How does a binder grip a surface that mixes charged side chains, which are costly to pull away from water, with aromatic rings? This site on transcription factor E of Saccharolobus solfataricus (its HTH TFE/IIEalpha-type domain) poses that problem, with largely polar helices beside aromatic-rich strands.

Target sequence: AEDLFINLAKSLLGDDVIDVLRILLDKGTEMTDEEIANQLNIKVNDVRKKLNLLEEQGFVSYRKTRDKDSGWFIYYWKPNIDQIN

Starting nanobody: EVQLVESGGGVVQPGRSLRLSCAASGFTISDYYTHWVRQAPGKGLEWIGNIAIGGNTEYNPSLKSLVTISRDDSTNTLYLQMNSLRAEDTAIYYCARDGFNFGYPYPGDDDYWGKGTLVTVSS

This is the structural model for those sequences.
Amino acid sequence: AEDLFINLAKSLLGDDVIDVLRILLDKGTEMTDEEIANQLNIKVNDVRKKLNLLEEQGFVSYRKTRDKDSGWFIYYWKPNIDQIN
Amino acid sequence: EVQLVESGGGVVQPGRSLRLSCAASGFTISDYYTHWVRQAPGKGLEWIGNIAIGGNTEYNPSLKSLVTISRDDSTNTLYLQMNSLRAEDTAIYYCARDGFNFGYPYPGDDDYWGKGTLVTVSS
């Protein structure tokens, strides 16, 4: 199931998004963009571009909460692997 | 070249209102989420709110009753209306373009920012 999910994402979006998708699949729980960026050692905006592409095609989804200190929303991302089943 | 230029800052008395402008060039303002952010002296950045591609707005809950964000697509300009100003609203106010379609509220290091306009609320 995960191999088919990854291969579909590669086919539609190319290899550049796959590192983000794999890390979400490996985590098993939700991740923030900052957590993904830290693990991949890339800039958060690069992660956000990849997440946006994946979300647009339905491979990931998010929920958001508000950080009280800064007022910013925090986005928690997960892969949509359940929807394949 | 993408540029954002804030204006309308200055010294204003407490309790008064002020409208800031952000003139955008090099892109169409309605194609992006855009944000207002401020930084008080000695403080970190504080998000004020955004306006989405379709015109919906989101605000920092602590500021929601005091501010209104609007956009004029014909002049490619973003606005921040601030009411009942207090001394704690003294800050440099920035506008920023979010590079993503779904309105990431946290501008990243690749996003475009204006140089800011200073608002001083003082008796």

Every structure and binding outcome here is computed, not measured. Residues are numbered sequentially along each chain, without an antibody scheme. Each round makes its swaps in the baseline, the best binder so far.

## Round 1: D110L

The starting binder has no reliable pose, so the contacts of D110, in its CDR3 loop, are unknown. Should D110L be considered a downgrade?

No, it is a predicted upgrade and becomes the baseline. The binder now settles with L110 against target W72. Leucine probably suits that broad ring better than a charged aspartate does.

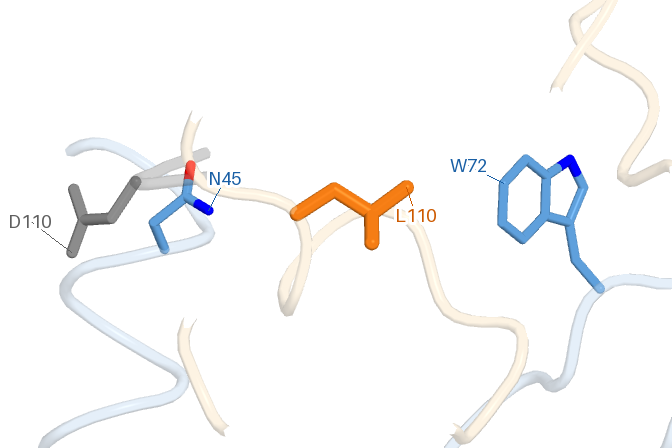
D110L near target N45 and W72, with the old binder laid onto the new pose, the old side chain gray, the new one orange and target residues blue. The close-ups each come from a single predicted structure, whose polar contacts are dashed; the text counts only contacts that most of the models share.

## Round 2: E58N

Binder E58, in CDR2, forms a salt bridge with target R66. Is the binder weaker or stronger with E58N?

Probably weaker, by prediction, so the baseline stays. N58 finds no lasting partner, binder F100 leaves target R48 and K49, and binder G108 loses its backbone hydrogen bond to target N45. The charge pair may help steady the wider interface.

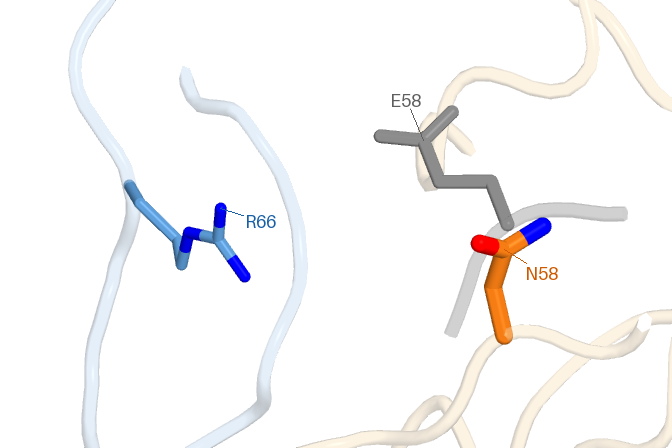
E58N beside target R66.

## Round 3: P107Y

Binder P107, in CDR3, rests on target W72. How would P107Y change engagement?

It probably weakens predicted engagement and is dropped. Y107 keeps the contact and hydrogen-bonds to target E34, but binder L45 stops packing against target W72. Despite some added packing elsewhere, the loop may miss proline's rigidity.

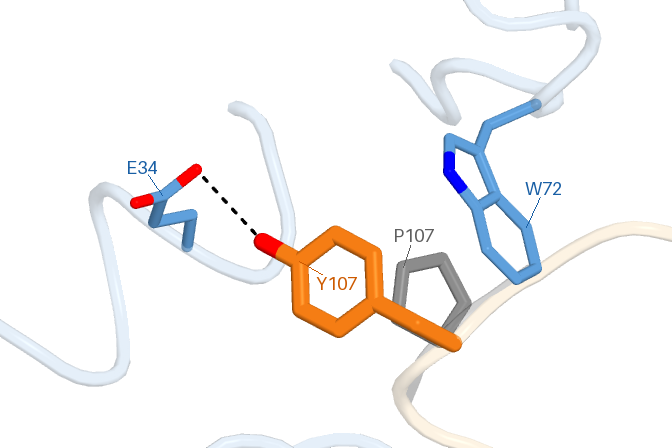
P107Y with target E34 and W72.

## Round 4: F102Y, Y106I, G108S

In CDR3, F102 touches target N52, and G108's backbone hydrogen-bonds to target N45. Binder Y106 lies against target D33, R48 and Y75, hydrogen-bonding to D33. Would F102Y, Y106I and G108S compromise the hold?

Yes, they probably compromise the modelled hold, and none is kept. Y102 has no stable contact, and I106 retains only target R48 and Y75. S108 hydrogen-bonds to target D33 and touches its V44 and R48. Lost aromatic packing may outweigh these gains, but no single swap can be blamed.

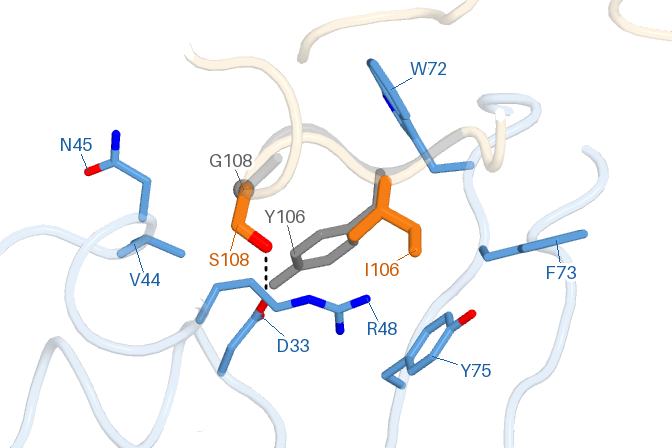
Y106I and G108S among target D33, V44, N45, R48, W72, F73 and Y75.

## Round 5: G99L, F100V, L110D

In CDR3, G99 has no regular partner, F100 leans on target R48 and K49, and L110 meets target W72. Are G99L, F100V and L110D predicted to strengthen or weaken binding?

They probably weaken predicted binding, so the baseline stands. L99 grazes target K49, and V100 contacts target N45, R48 and K49. D110 forms a salt bridge with target K43 but sits near the like-charged target D46, plausibly a poor exchange for nonpolar packing.

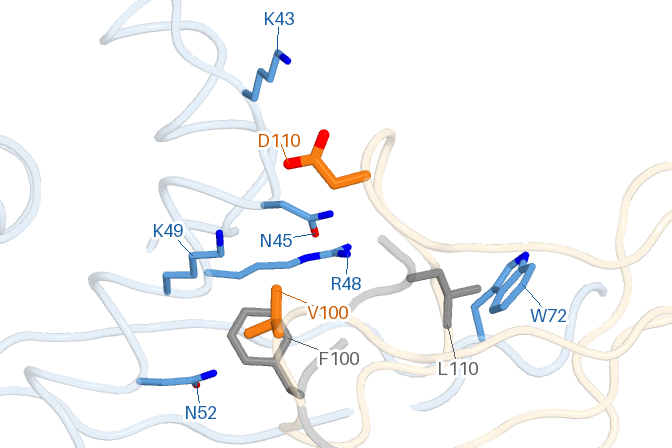
F100V and L110D with target K43, N45, R48, K49, N52 and W72.

## Round 6: Y106F

Binder Y106 hydrogen-bonds to target D33 while touching target D33, R48 and Y75. Is Y106F a downgrade from the baseline?

No, it is a computed upgrade and is carried forward. F106 gives up the hydrogen bond, keeps the packing and adds target V44. The ring's fit seems to matter more than the hydroxyl.

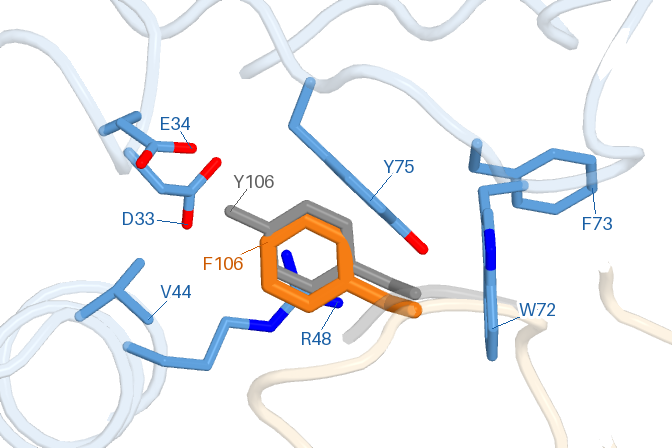
Y106F among target D33, E34, V44, R48, W72, F73 and Y75.

## Round 7: E58R, F100N, F106Y

Binder E58 pairs with target R66, F100 covers target R48 and K49, and F106 touches target D33, V44, R48 and Y75. Weaker or stronger: the binder with E58R, F100N and F106Y?

Far weaker in the prediction, and all are discarded. No trustworthy pose remains to explain why, though R58 might repel target R66.

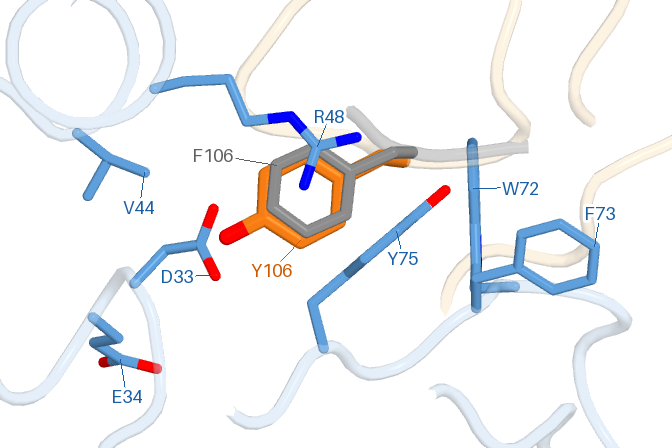
F106Y with target D33, E34, V44, R48, W72, F73 and Y75.

## Round 8: F100L

Binder F100 lies against target R48 and K49. How would F100L change engagement?

It leaves predicted engagement about the same, so F100 stays. L100 touches the same residues, suggesting that leucine can cover the hydrocarbon stems of arginine and lysine much as a ring does.

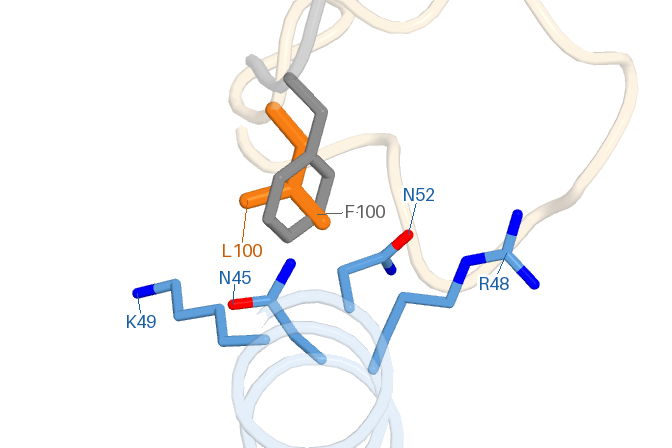
F100L near target N45, R48, K49 and N52.

## Round 9: D31S, P105I, F106Y

Binder D31, in CDR1, has no lasting contact. P105, in CDR3, touches target W72 and F73, with a backbone-to-backbone hydrogen bond to the latter. Binder F106 meets target D33, V44, R48 and Y75. Would D31S, P105I and F106Y compromise the hold?

No, the modelled hold tightens, and all three enter the baseline. S31 stays unengaged, and Y106 packs as F106 does. I105 keeps proline's contacts and adds a backbone hydrogen bond to target Y75, while binder Y104 shifts from target F73 to target Y62 and Y75. Replacing proline frees a backbone NH, which may help, but that swap is not tested alone.

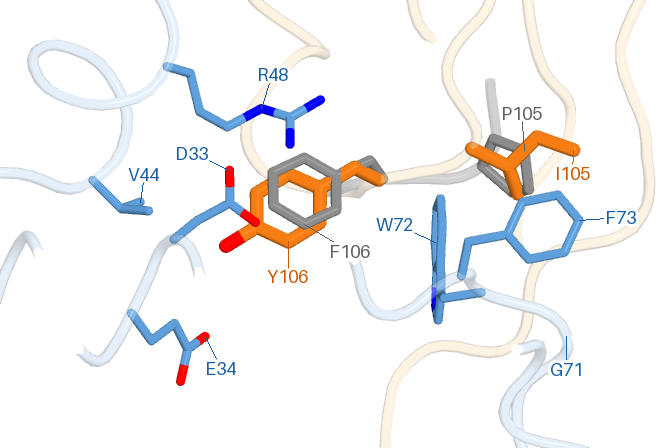
F106Y and P105I among target D33, E34, V44, R48, G71, W72 and F73.

## Round 10: F102E, D109E, L110W

In CDR3, F102 touches target N52, D109 forms a salt bridge with target R48, and L110 rests on target W72. Are F102E, D109E and L110W predicted to strengthen or weaken binding?

They are predicted to weaken it greatly and are dropped. Without a dependable pose, contacts offer no explanation, although extra bulk or misplaced charge could contribute.

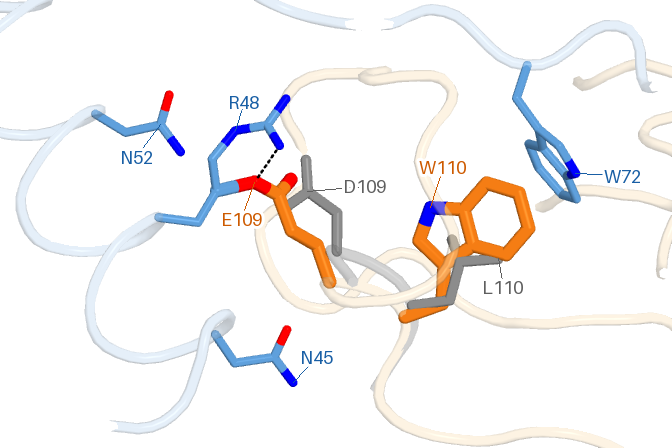
D109E and L110W near target N45, R48, N52 and W72.

## Round 11: F100Y

Binder F100 still covers target R48 and K49. Should F100Y count as a downgrade?

Yes, it is a predicted downgrade, and the baseline holds. Y100 hydrogen-bonds to the backbone of target K49 and lies on target K49 and N52, leaving R48. Binder F102 loses target N52, so the hydroxyl may draw the ring into its neighbour's place.

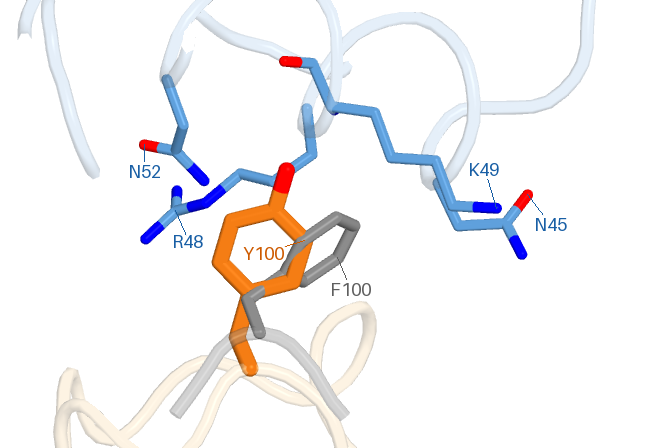
F100Y with target N45, R48, K49 and N52.

## Round 12: Y104W

Binder Y104, in CDR3, sits against target Y62 and Y75. Is the binder weaker or stronger with Y104W?

Weaker, as computed, so Y104 stays. W104 additionally reaches target R48 and W77, but binder E58 loses its salt bridge, and binder I105 its hydrogen bond to target Y75. Fitting the larger ring may disturb those links.

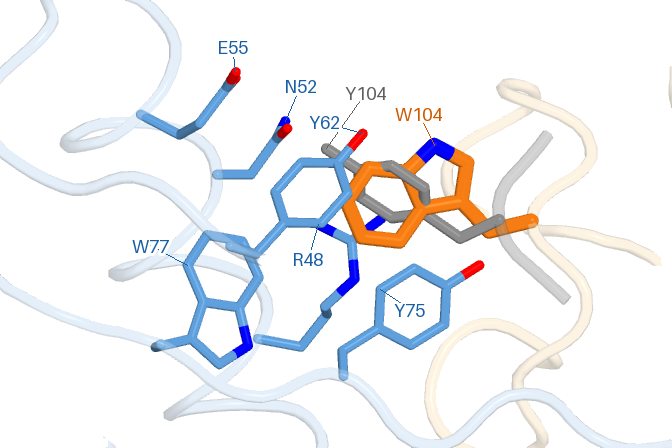
Y104W among target R48, N52, E55, Y62, Y75 and W77.

## Round 13: F100V

Binder F100 rests on target R48 and K49. How would F100V alone change engagement?

It weakens predicted engagement and is not kept. V100 only brushes target N45, R48 and K49, and binder E58 and I105 lose the same links as in round 12. Valine seems too short to substitute as leucine does.

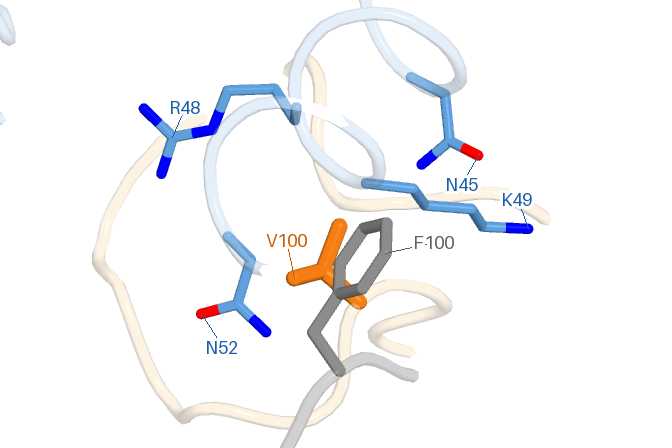
F100V beside target N45, R48, K49 and N52.

## Round 14: I105W, Y106W, D109Y

Binder I105 engages target W72, F73 and Y75, Y106 touches target D33, V44, R48 and Y75, and D109 pairs with target R48. Would I105W, Y106W and D109Y compromise the hold?

Yes, the predicted hold suffers severely, and the baseline stands. No credible pose emerges, so crowding and the loss of the acidic side chain are only possible causes.

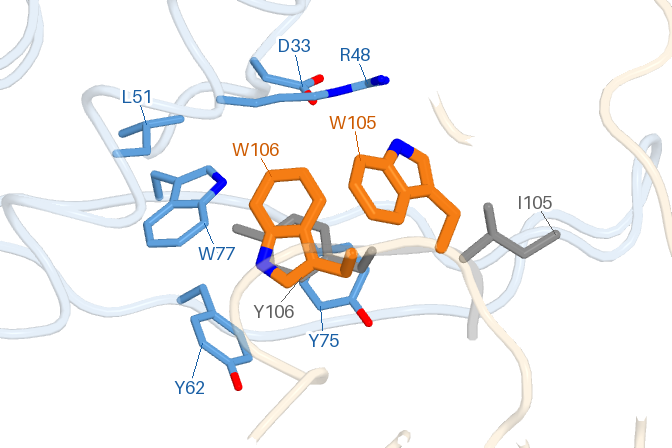
Y106W and I105W near target D33, R48, L51, Y62, Y75 and W77, with the old binder laid onto the new pose.

## Round 15: Y106V

Binder Y106 spans target D33, V44, R48 and Y75. Is Y106V predicted to strengthen or weaken binding?

It is predicted to weaken it and is set aside. V106 reaches only target R48 and Y75, and binder F100 slips off target R48 and K49. Valine probably cannot fill the ring's space.

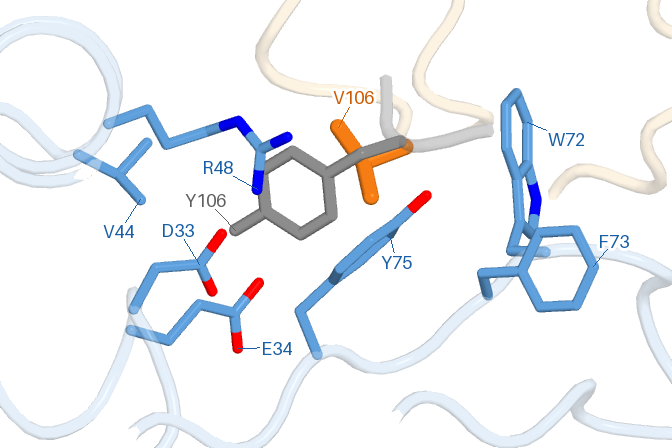
Y106V among target D33, E34, V44, R48, W72, F73 and Y75.

## Round 16: Y106E

Binder Y106 touches the target's charged D33 and R48 as well as its V44 and Y75. Should Y106E be considered a downgrade?

Yes, it is a computed downgrade, so Y106 stays. E106 keeps contact with target R48 and Y75 but brings negative charge close to target D33. Repulsion likely compounds the lost packing.

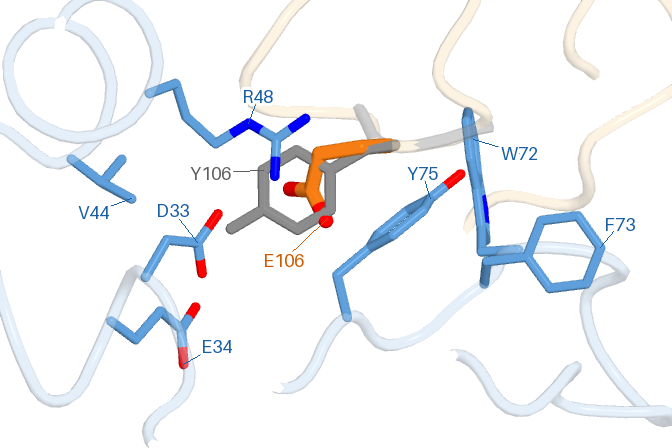
Y106E with target D33, E34, V44, R48, W72, F73 and Y75.

## What the predictions favor

The best design carries D31S, P105I and D110L, with position 106 back at tyrosine. It is predicted to bind far better than the start, with moderate confidence in its interface.

Final sequence: EVQLVESGGGVVQPGRSLRLSCAASGFTISSYYTHWVRQAPGKGLEWIGNIAIGGNTEYNPSLKSLVTISRDDSTNTLYLQMNSLRAEDTAIYYCARDGFNFGYIYPGDLDYWGKGTLVTVSS

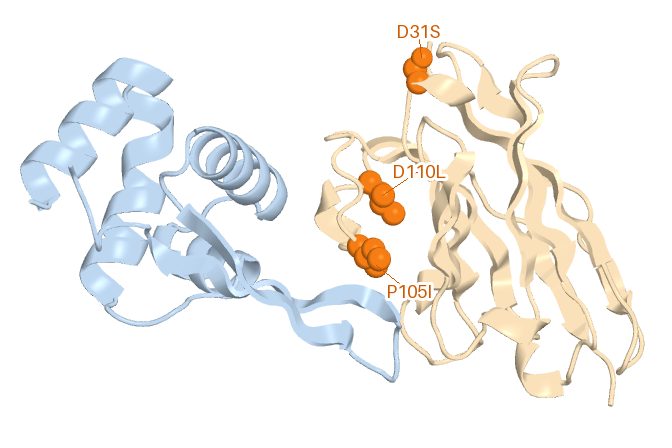
The whole final complex, with the target pale blue, the binder pale orange and side chains that differ from the start as orange spheres.

The predictions favor nonpolar packing around target W72, supplied by binder framework residues V37 and W47 and by I105, P107 and L110 in CDR3. Leucine at 110 has direct support from a single swap, whereas I105 arrives alongside other changes.

Binder position 100 does best with phenylalanine or leucine against target R48 and K49. Position 104 prefers tyrosine to tryptophan, and 106 suits a phenylalanine or tyrosine ring reaching target V44. Acidic binder residues E58 and D109 pair with target R66 and R48 respectively, though D109 is never changed alone.

The predictions argue against valine at binder positions 100 or 106, tyrosine at 100 and probably 107, and negative charge at 106 or 110. They also disfavor enlarging 105, 106 and 109 together.